Q: The target is a nitroreductase family protein from Ketogulonicigenium. How can a minibinder cover a site that mixes exposed hydrophobic side chains with charges and open backbone groups?

Target sequence: MKKTAVTASPILPVLAERWSPRAFNSAALPLSRIASALEAGRWAPSASNRQPWRIYAASKSDSPEGFAKLLSFLVPFNATWAAEASILIIGAAQIENDEGKPQPGALYDLGLYMGNFATQIAADGLYLHQMTGIDVDAATTGLDMPAGWQAVFAGAIGEFGDIAALPEKLAAREVEPRSRKPLSEIFFPQ

Starting binder: SSSESPDEVVKRLRSNKELKAGQKKVIRKLFKKKYPNYDDEEVELFIDMIRDVDENPTPGEIRLIENLKSLLEKDPEFKKDLAEALK

A: It has to bury the greasy parts while giving the polar groups partners. Binder helix 3 and the loop before it lie against target P76 and F77, while helix 4 meets target T80 and the stretch around P167. All structures and outcomes here are model predictions, so experiments could disagree.

Q: What does N37Q do to the starting binder?

A: It is predicted to be damaging, so the start remains the current lead. In its loop, N37 only grazes target T132, G133, I134 and V136. The longer glutamine rests against V136, where a polar amide may be a poor match.

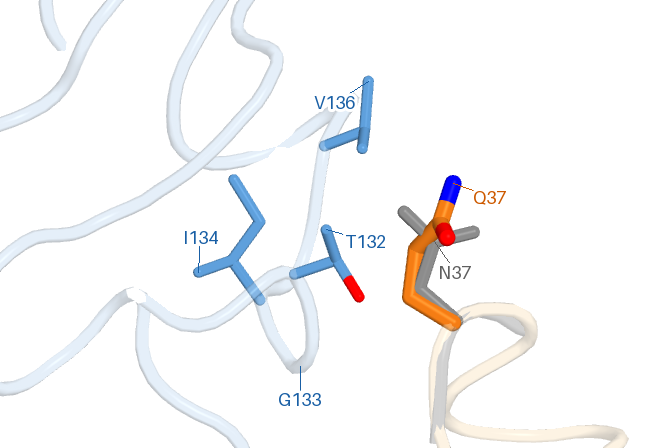
N37Q near target T132, G133, I134 and V136, with the old side chain gray, the new one orange and target residues blue. Throughout, dashed lines are the polar contacts of just the one model drawn; the discussion ignores those that don't recur across predictions.

Q: What about E42Q, in helix 3?

A: Computed binding goes up, and this becomes the current lead. Both side chains lie against target F77. The substitution keeps the shape and removes a charge, which probably lowers the cost of shedding water beside an aromatic ring.

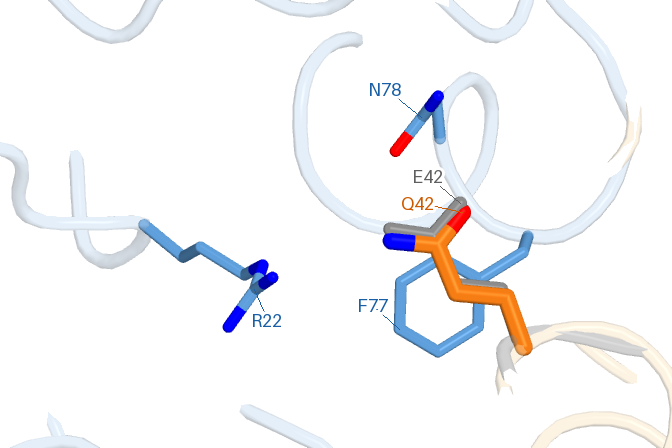
E42Q with target R22, F77 and N78.

Q: And E61Q with L64V, both in helix 4?

A: Predicted affinity decreases sharply, and neither is kept. E61 touches target P167 and hydrogen-bonds to the backbone of target E168, whereas Q61 has no lasting contact. V64 keeps target T80 but loses P167. Binder D48 gains a salt bridge to target K169, but binder M49, T58 and P59 lose contacts. Either substitution could be responsible.

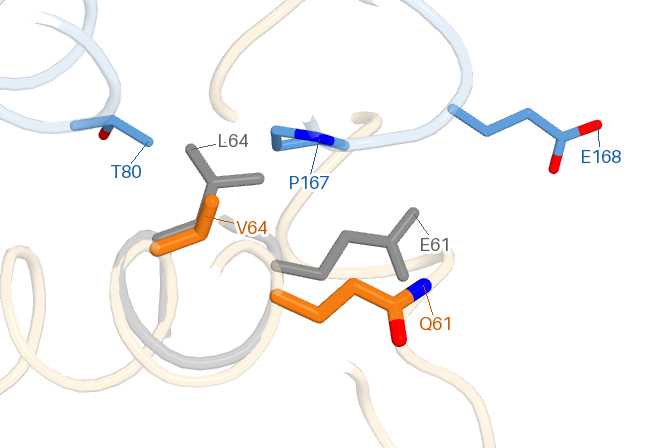
L64V and E61Q with target T80, P167 and E168.

Q: How does the loop substitution E55G fare?

A: Predicted binding is essentially unchanged, and the current lead stays. Neither residue touches the target consistently, which probably explains the indifference.

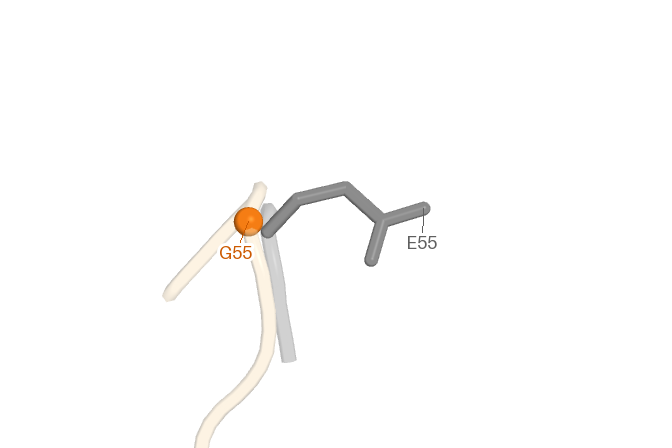
E55G, with no target residue near enough to draw.

Q: What happens with Y38F, in the loop before helix 3?

A: The predicted effect is positive, so F38 joins Q42 in the current lead. The ring still covers target V75, P76 and F77, but the hydrogen bond to the F77 backbone goes. Meanwhile binder N37 gains one to the backbone of target T132. A purely nonpolar ring may settle better on this patch.

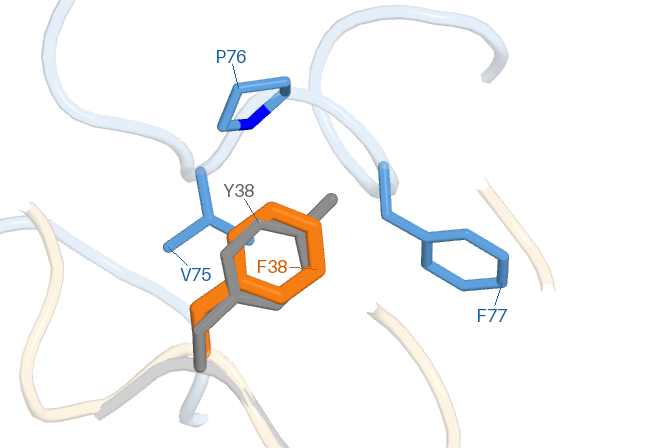
Y38F with target V75, P76 and F77.

Q: What follows from F46L, in helix 3?

A: Computed binding goes down steeply, so F46 stays. Its ring spans target P76 and F77, while leucine reaches only F77. Binder F38, Q42 and L64 also lose contact with target P76, F77 and P167 respectively, suggesting that the ring supports the surrounding packing.

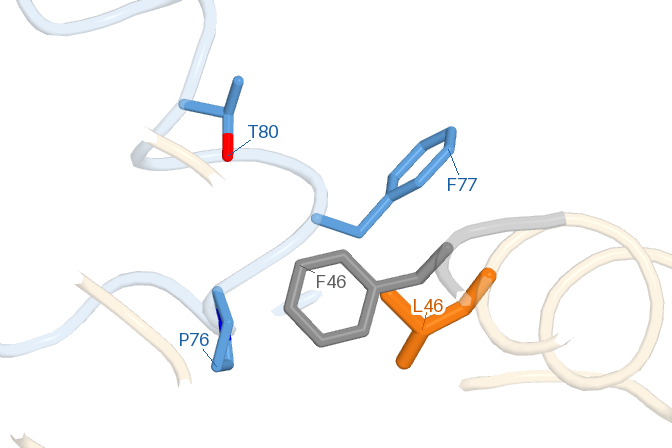
F46L with target P76, F77 and T80.

Q: Suppose F46A is paired with R63H in helix 4?

A: The pair is predicted to be very damaging and is dropped. A46, like leucine, keeps target F77 but loses P76. R63 lies along target T80, A83 and E84, hydrogen-bonding to the T80 backbone and forming a salt bridge with E84; histidine merely brushes T80. Other contacts shift both ways, and the two substitutions' shares cannot be separated.

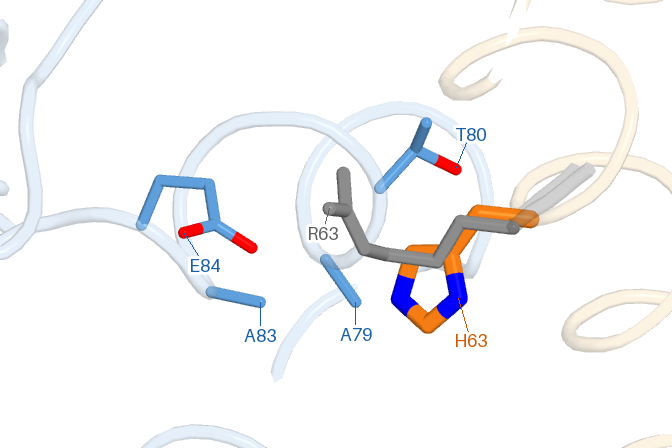
R63H with target A79, T80, A83 and E84.

Q: What does R63W do?

A: Predicted binding is greatly reduced, and R63 is retained. The variant cannot be placed reliably on the target, so its contacts are unknown. Tryptophan lacks the charge to pair with target E84, a plausible problem for histidine too.

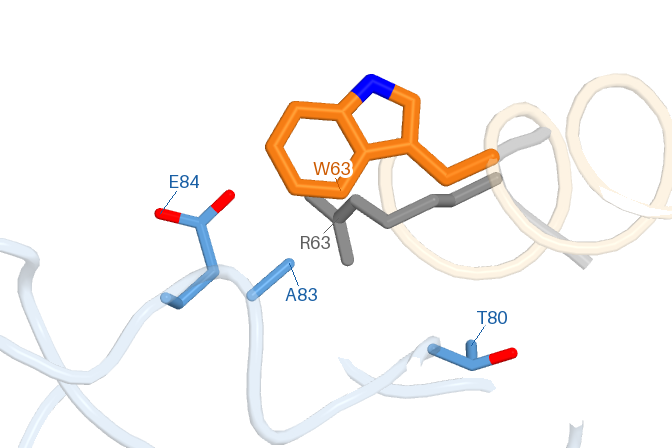
R63W laid onto the earlier design's pose, with target T80, A83 and E84.

Q: And N67H, further along helix 4?

A: The predicted effect is strongly negative, so N67 stays. Asparagine hydrogen-bonds to target T80, while histidine leans on target P76, A79 and T80 without that bond. The extra contact apparently cannot replace a well-placed polar partner.

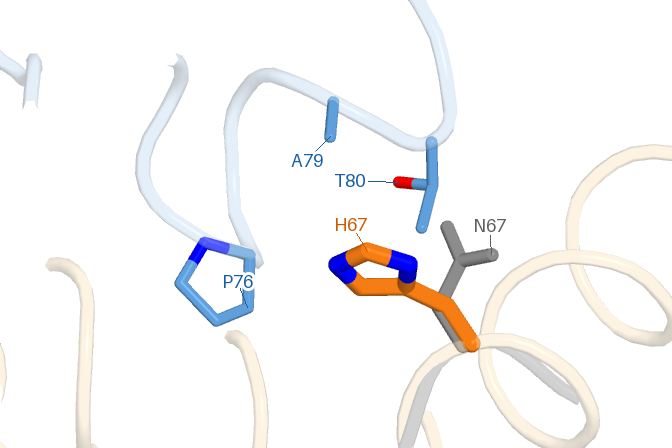
N67H with target P76, A79 and T80.

Q: How about N37Y?

A: Predicted affinity decreases markedly, leaving the current lead in place. Tyrosine trades the hydrogen bond between N37 and the target T132 backbone for contact with target V136. Glutamine also reaches V136 and fares poorly, so this spot may simply disfavor larger side chains.

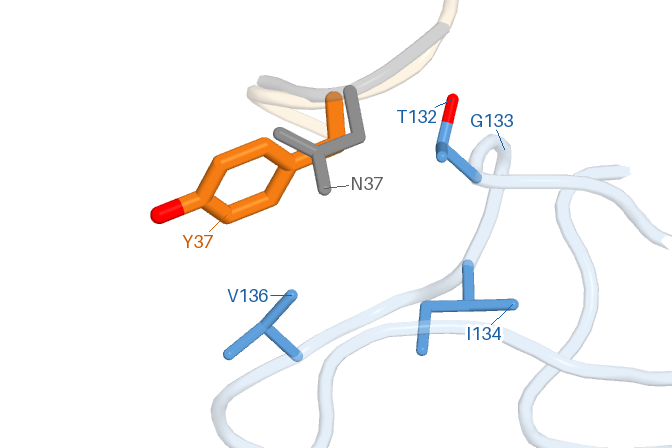
N37Y with target T132, G133, I134 and V136.

Q: What comes of D52E, in helix 3, together with E61D?

A: The pair is predicted to be tolerated, with no clear gain, and is not carried forward. Either acid at 52 forms a salt bridge with target K169. The shorter D61 only skims target P167 and E168, giving up the backbone hydrogen bond but perhaps easing repulsion from E168.

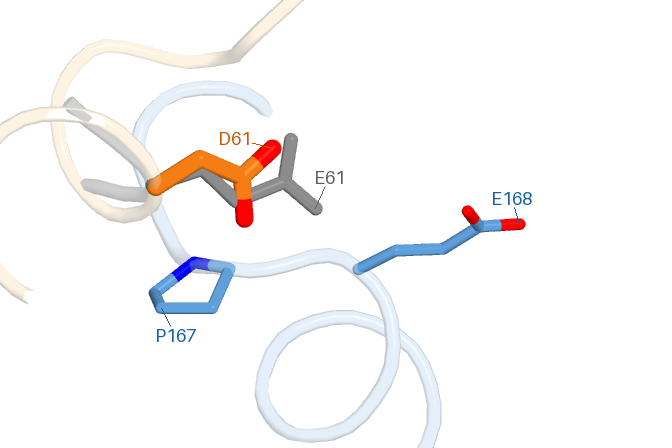
E61D with target P167 and E168.

Q: And M49Q, in helix 3, with E61D?

A: Computed binding goes down, so this step is set aside. M49 fits among target F77, P167, K169 and L170. Glutamine loses F77 and L170, though it touches E168 and hydrogen-bonds to the K169 backbone. D61 bonds to the target E168 backbone but loses its packing on P167. Lost hydrophobic contact at 49 is a plausible cause, though not an isolated one.

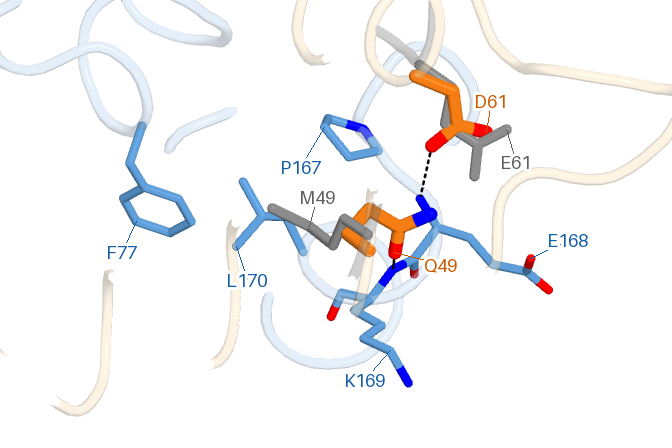
M49Q and E61D with target F77, P167, E168, K169 and L170.

Q: What is the effect of F38L?

A: Predicted binding is reduced, and F38 is kept. Leucine holds target V75 and F77 but misses P76. Binder F46 also loses P76, and L64 loses target P167, despite new helix 3 contacts with target K169 and R173. A flat ring seems to cover this patch better.

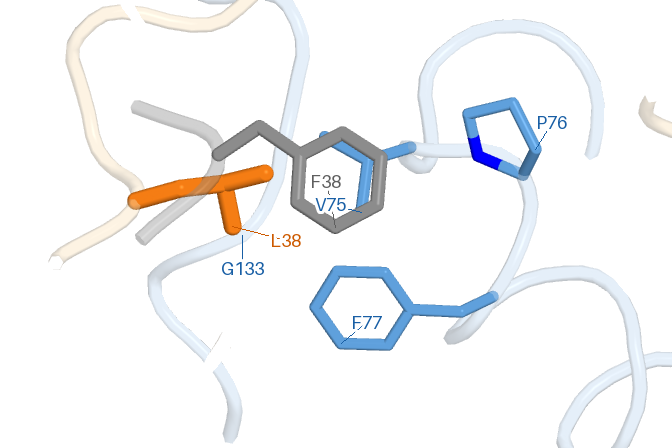
F38L with target V75, P76, F77 and G133.

Q: What about E61D with L64A?

A: The combination is predicted to be advantageous, and both enter the current lead. D61 keeps the glutamate's contacts with target P167 and E168. A64 gives up P167 and hardly touches target T80, while binder L45 gains target R173, and binder D48 and D52 settle against target K169. A small residue may let the helices reseat, but neither substitution is tested alone.

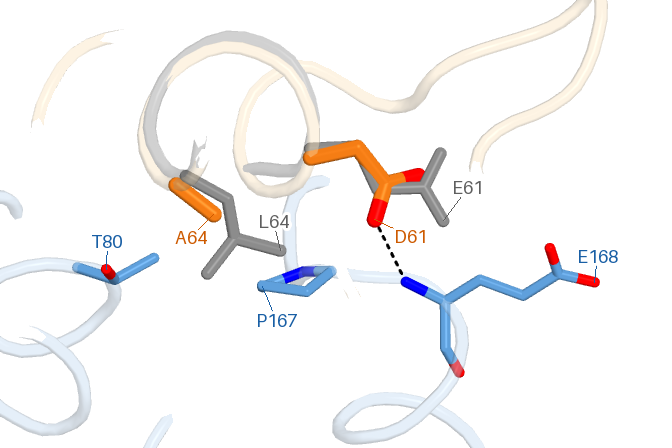
E61D and L64A with target T80, P167 and E168.

Q: What does A64R do from there?

A: Computed binding goes down substantially, so A64 stays. Arginine reaches target T80 and P167, and binder D48 exchanges its packing on target K169 for a salt bridge. However, binder L45 loses target R173 and M49 loses K169. Bulk here may push helix 3 out of position.

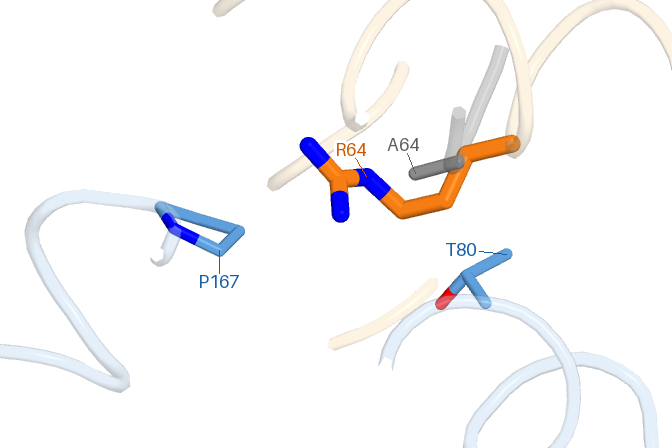
A64R with target T80 and P167.

Q: And A64K?

A: The predicted effect is strongly negative, and alanine is retained. Lysine lies against target T80, but the contacts that binder L45, D48 and D52 gain alongside A64 disappear. Like arginine, it brings length and a positive charge with no acidic target partner, and either feature could hurt.

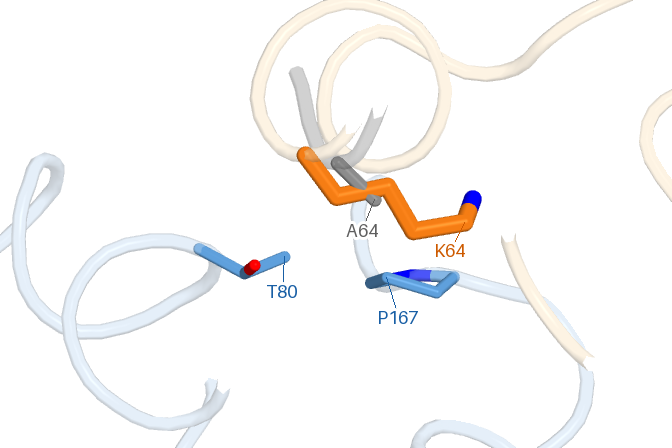
A64K with target T80 and P167.

Q: How does M49I with N67Y fare?

A: Predicted affinity decreases, and neither is adopted. I49 keeps target P167, K169 and L170 but, like glutamine, misses F77. Y67 rests on target A79 and T80 and, like histidine, lacks the hydrogen bond to T80. Either loss could contribute.

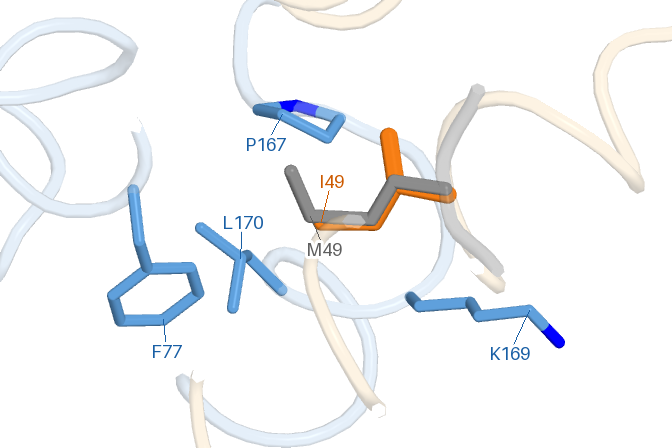
M49I with target F77, P167, K169 and L170.

Q: Which design is best overall?

A: The one carrying Y38F, E42Q, E61D and L64A. Its predicted binding is greatly improved over the start, and its interface is modelled with confidence.

Final binder: SSSESPDEVVKRLRSNKELKAGQKKVIRKLFKKKYPNFDDEQVELFIDMIRDVDENPTPGDIRAIENLKSLLEKDPEFKKDLAEALK

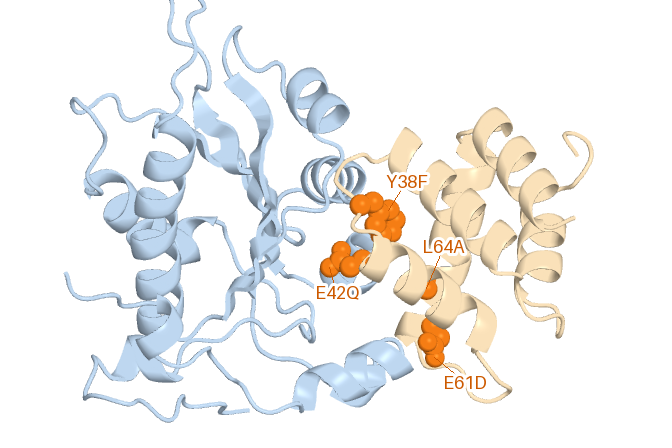
The final complex, with the target pale blue, the binder pale orange and side chains that differ from the start as orange spheres.

Q: What does this target want from a binder?

A: The predictions favor hydrophobic cover for target V75, P76 and F77, with phenylalanine at binder 38 and 46, Y35 and L45 alongside, and a neutral Q42. Methionine appears to suit 49, where it links target F77 to P167 and L170.

Around that core, they favor well-placed polar groups: binder R63 for target E84 and the T80 backbone, N67 for T80, N37 for the T132 backbone, and an acid at 52 for K169. Binder T58, G60 and an acid at 61 hydrogen-bond to the target backbone at L166, A165 and E168. Alanine is favored at 64, at least together with D61.

They disfavor shrinking the rings at 38 and 46, enlarging 37 or 67, replacing R63 with a ring, and putting long basic side chains at 64. Added contact with this target is often predicted to be a poor trade when it displaces a hydrogen bond or disturbs neighboring packing.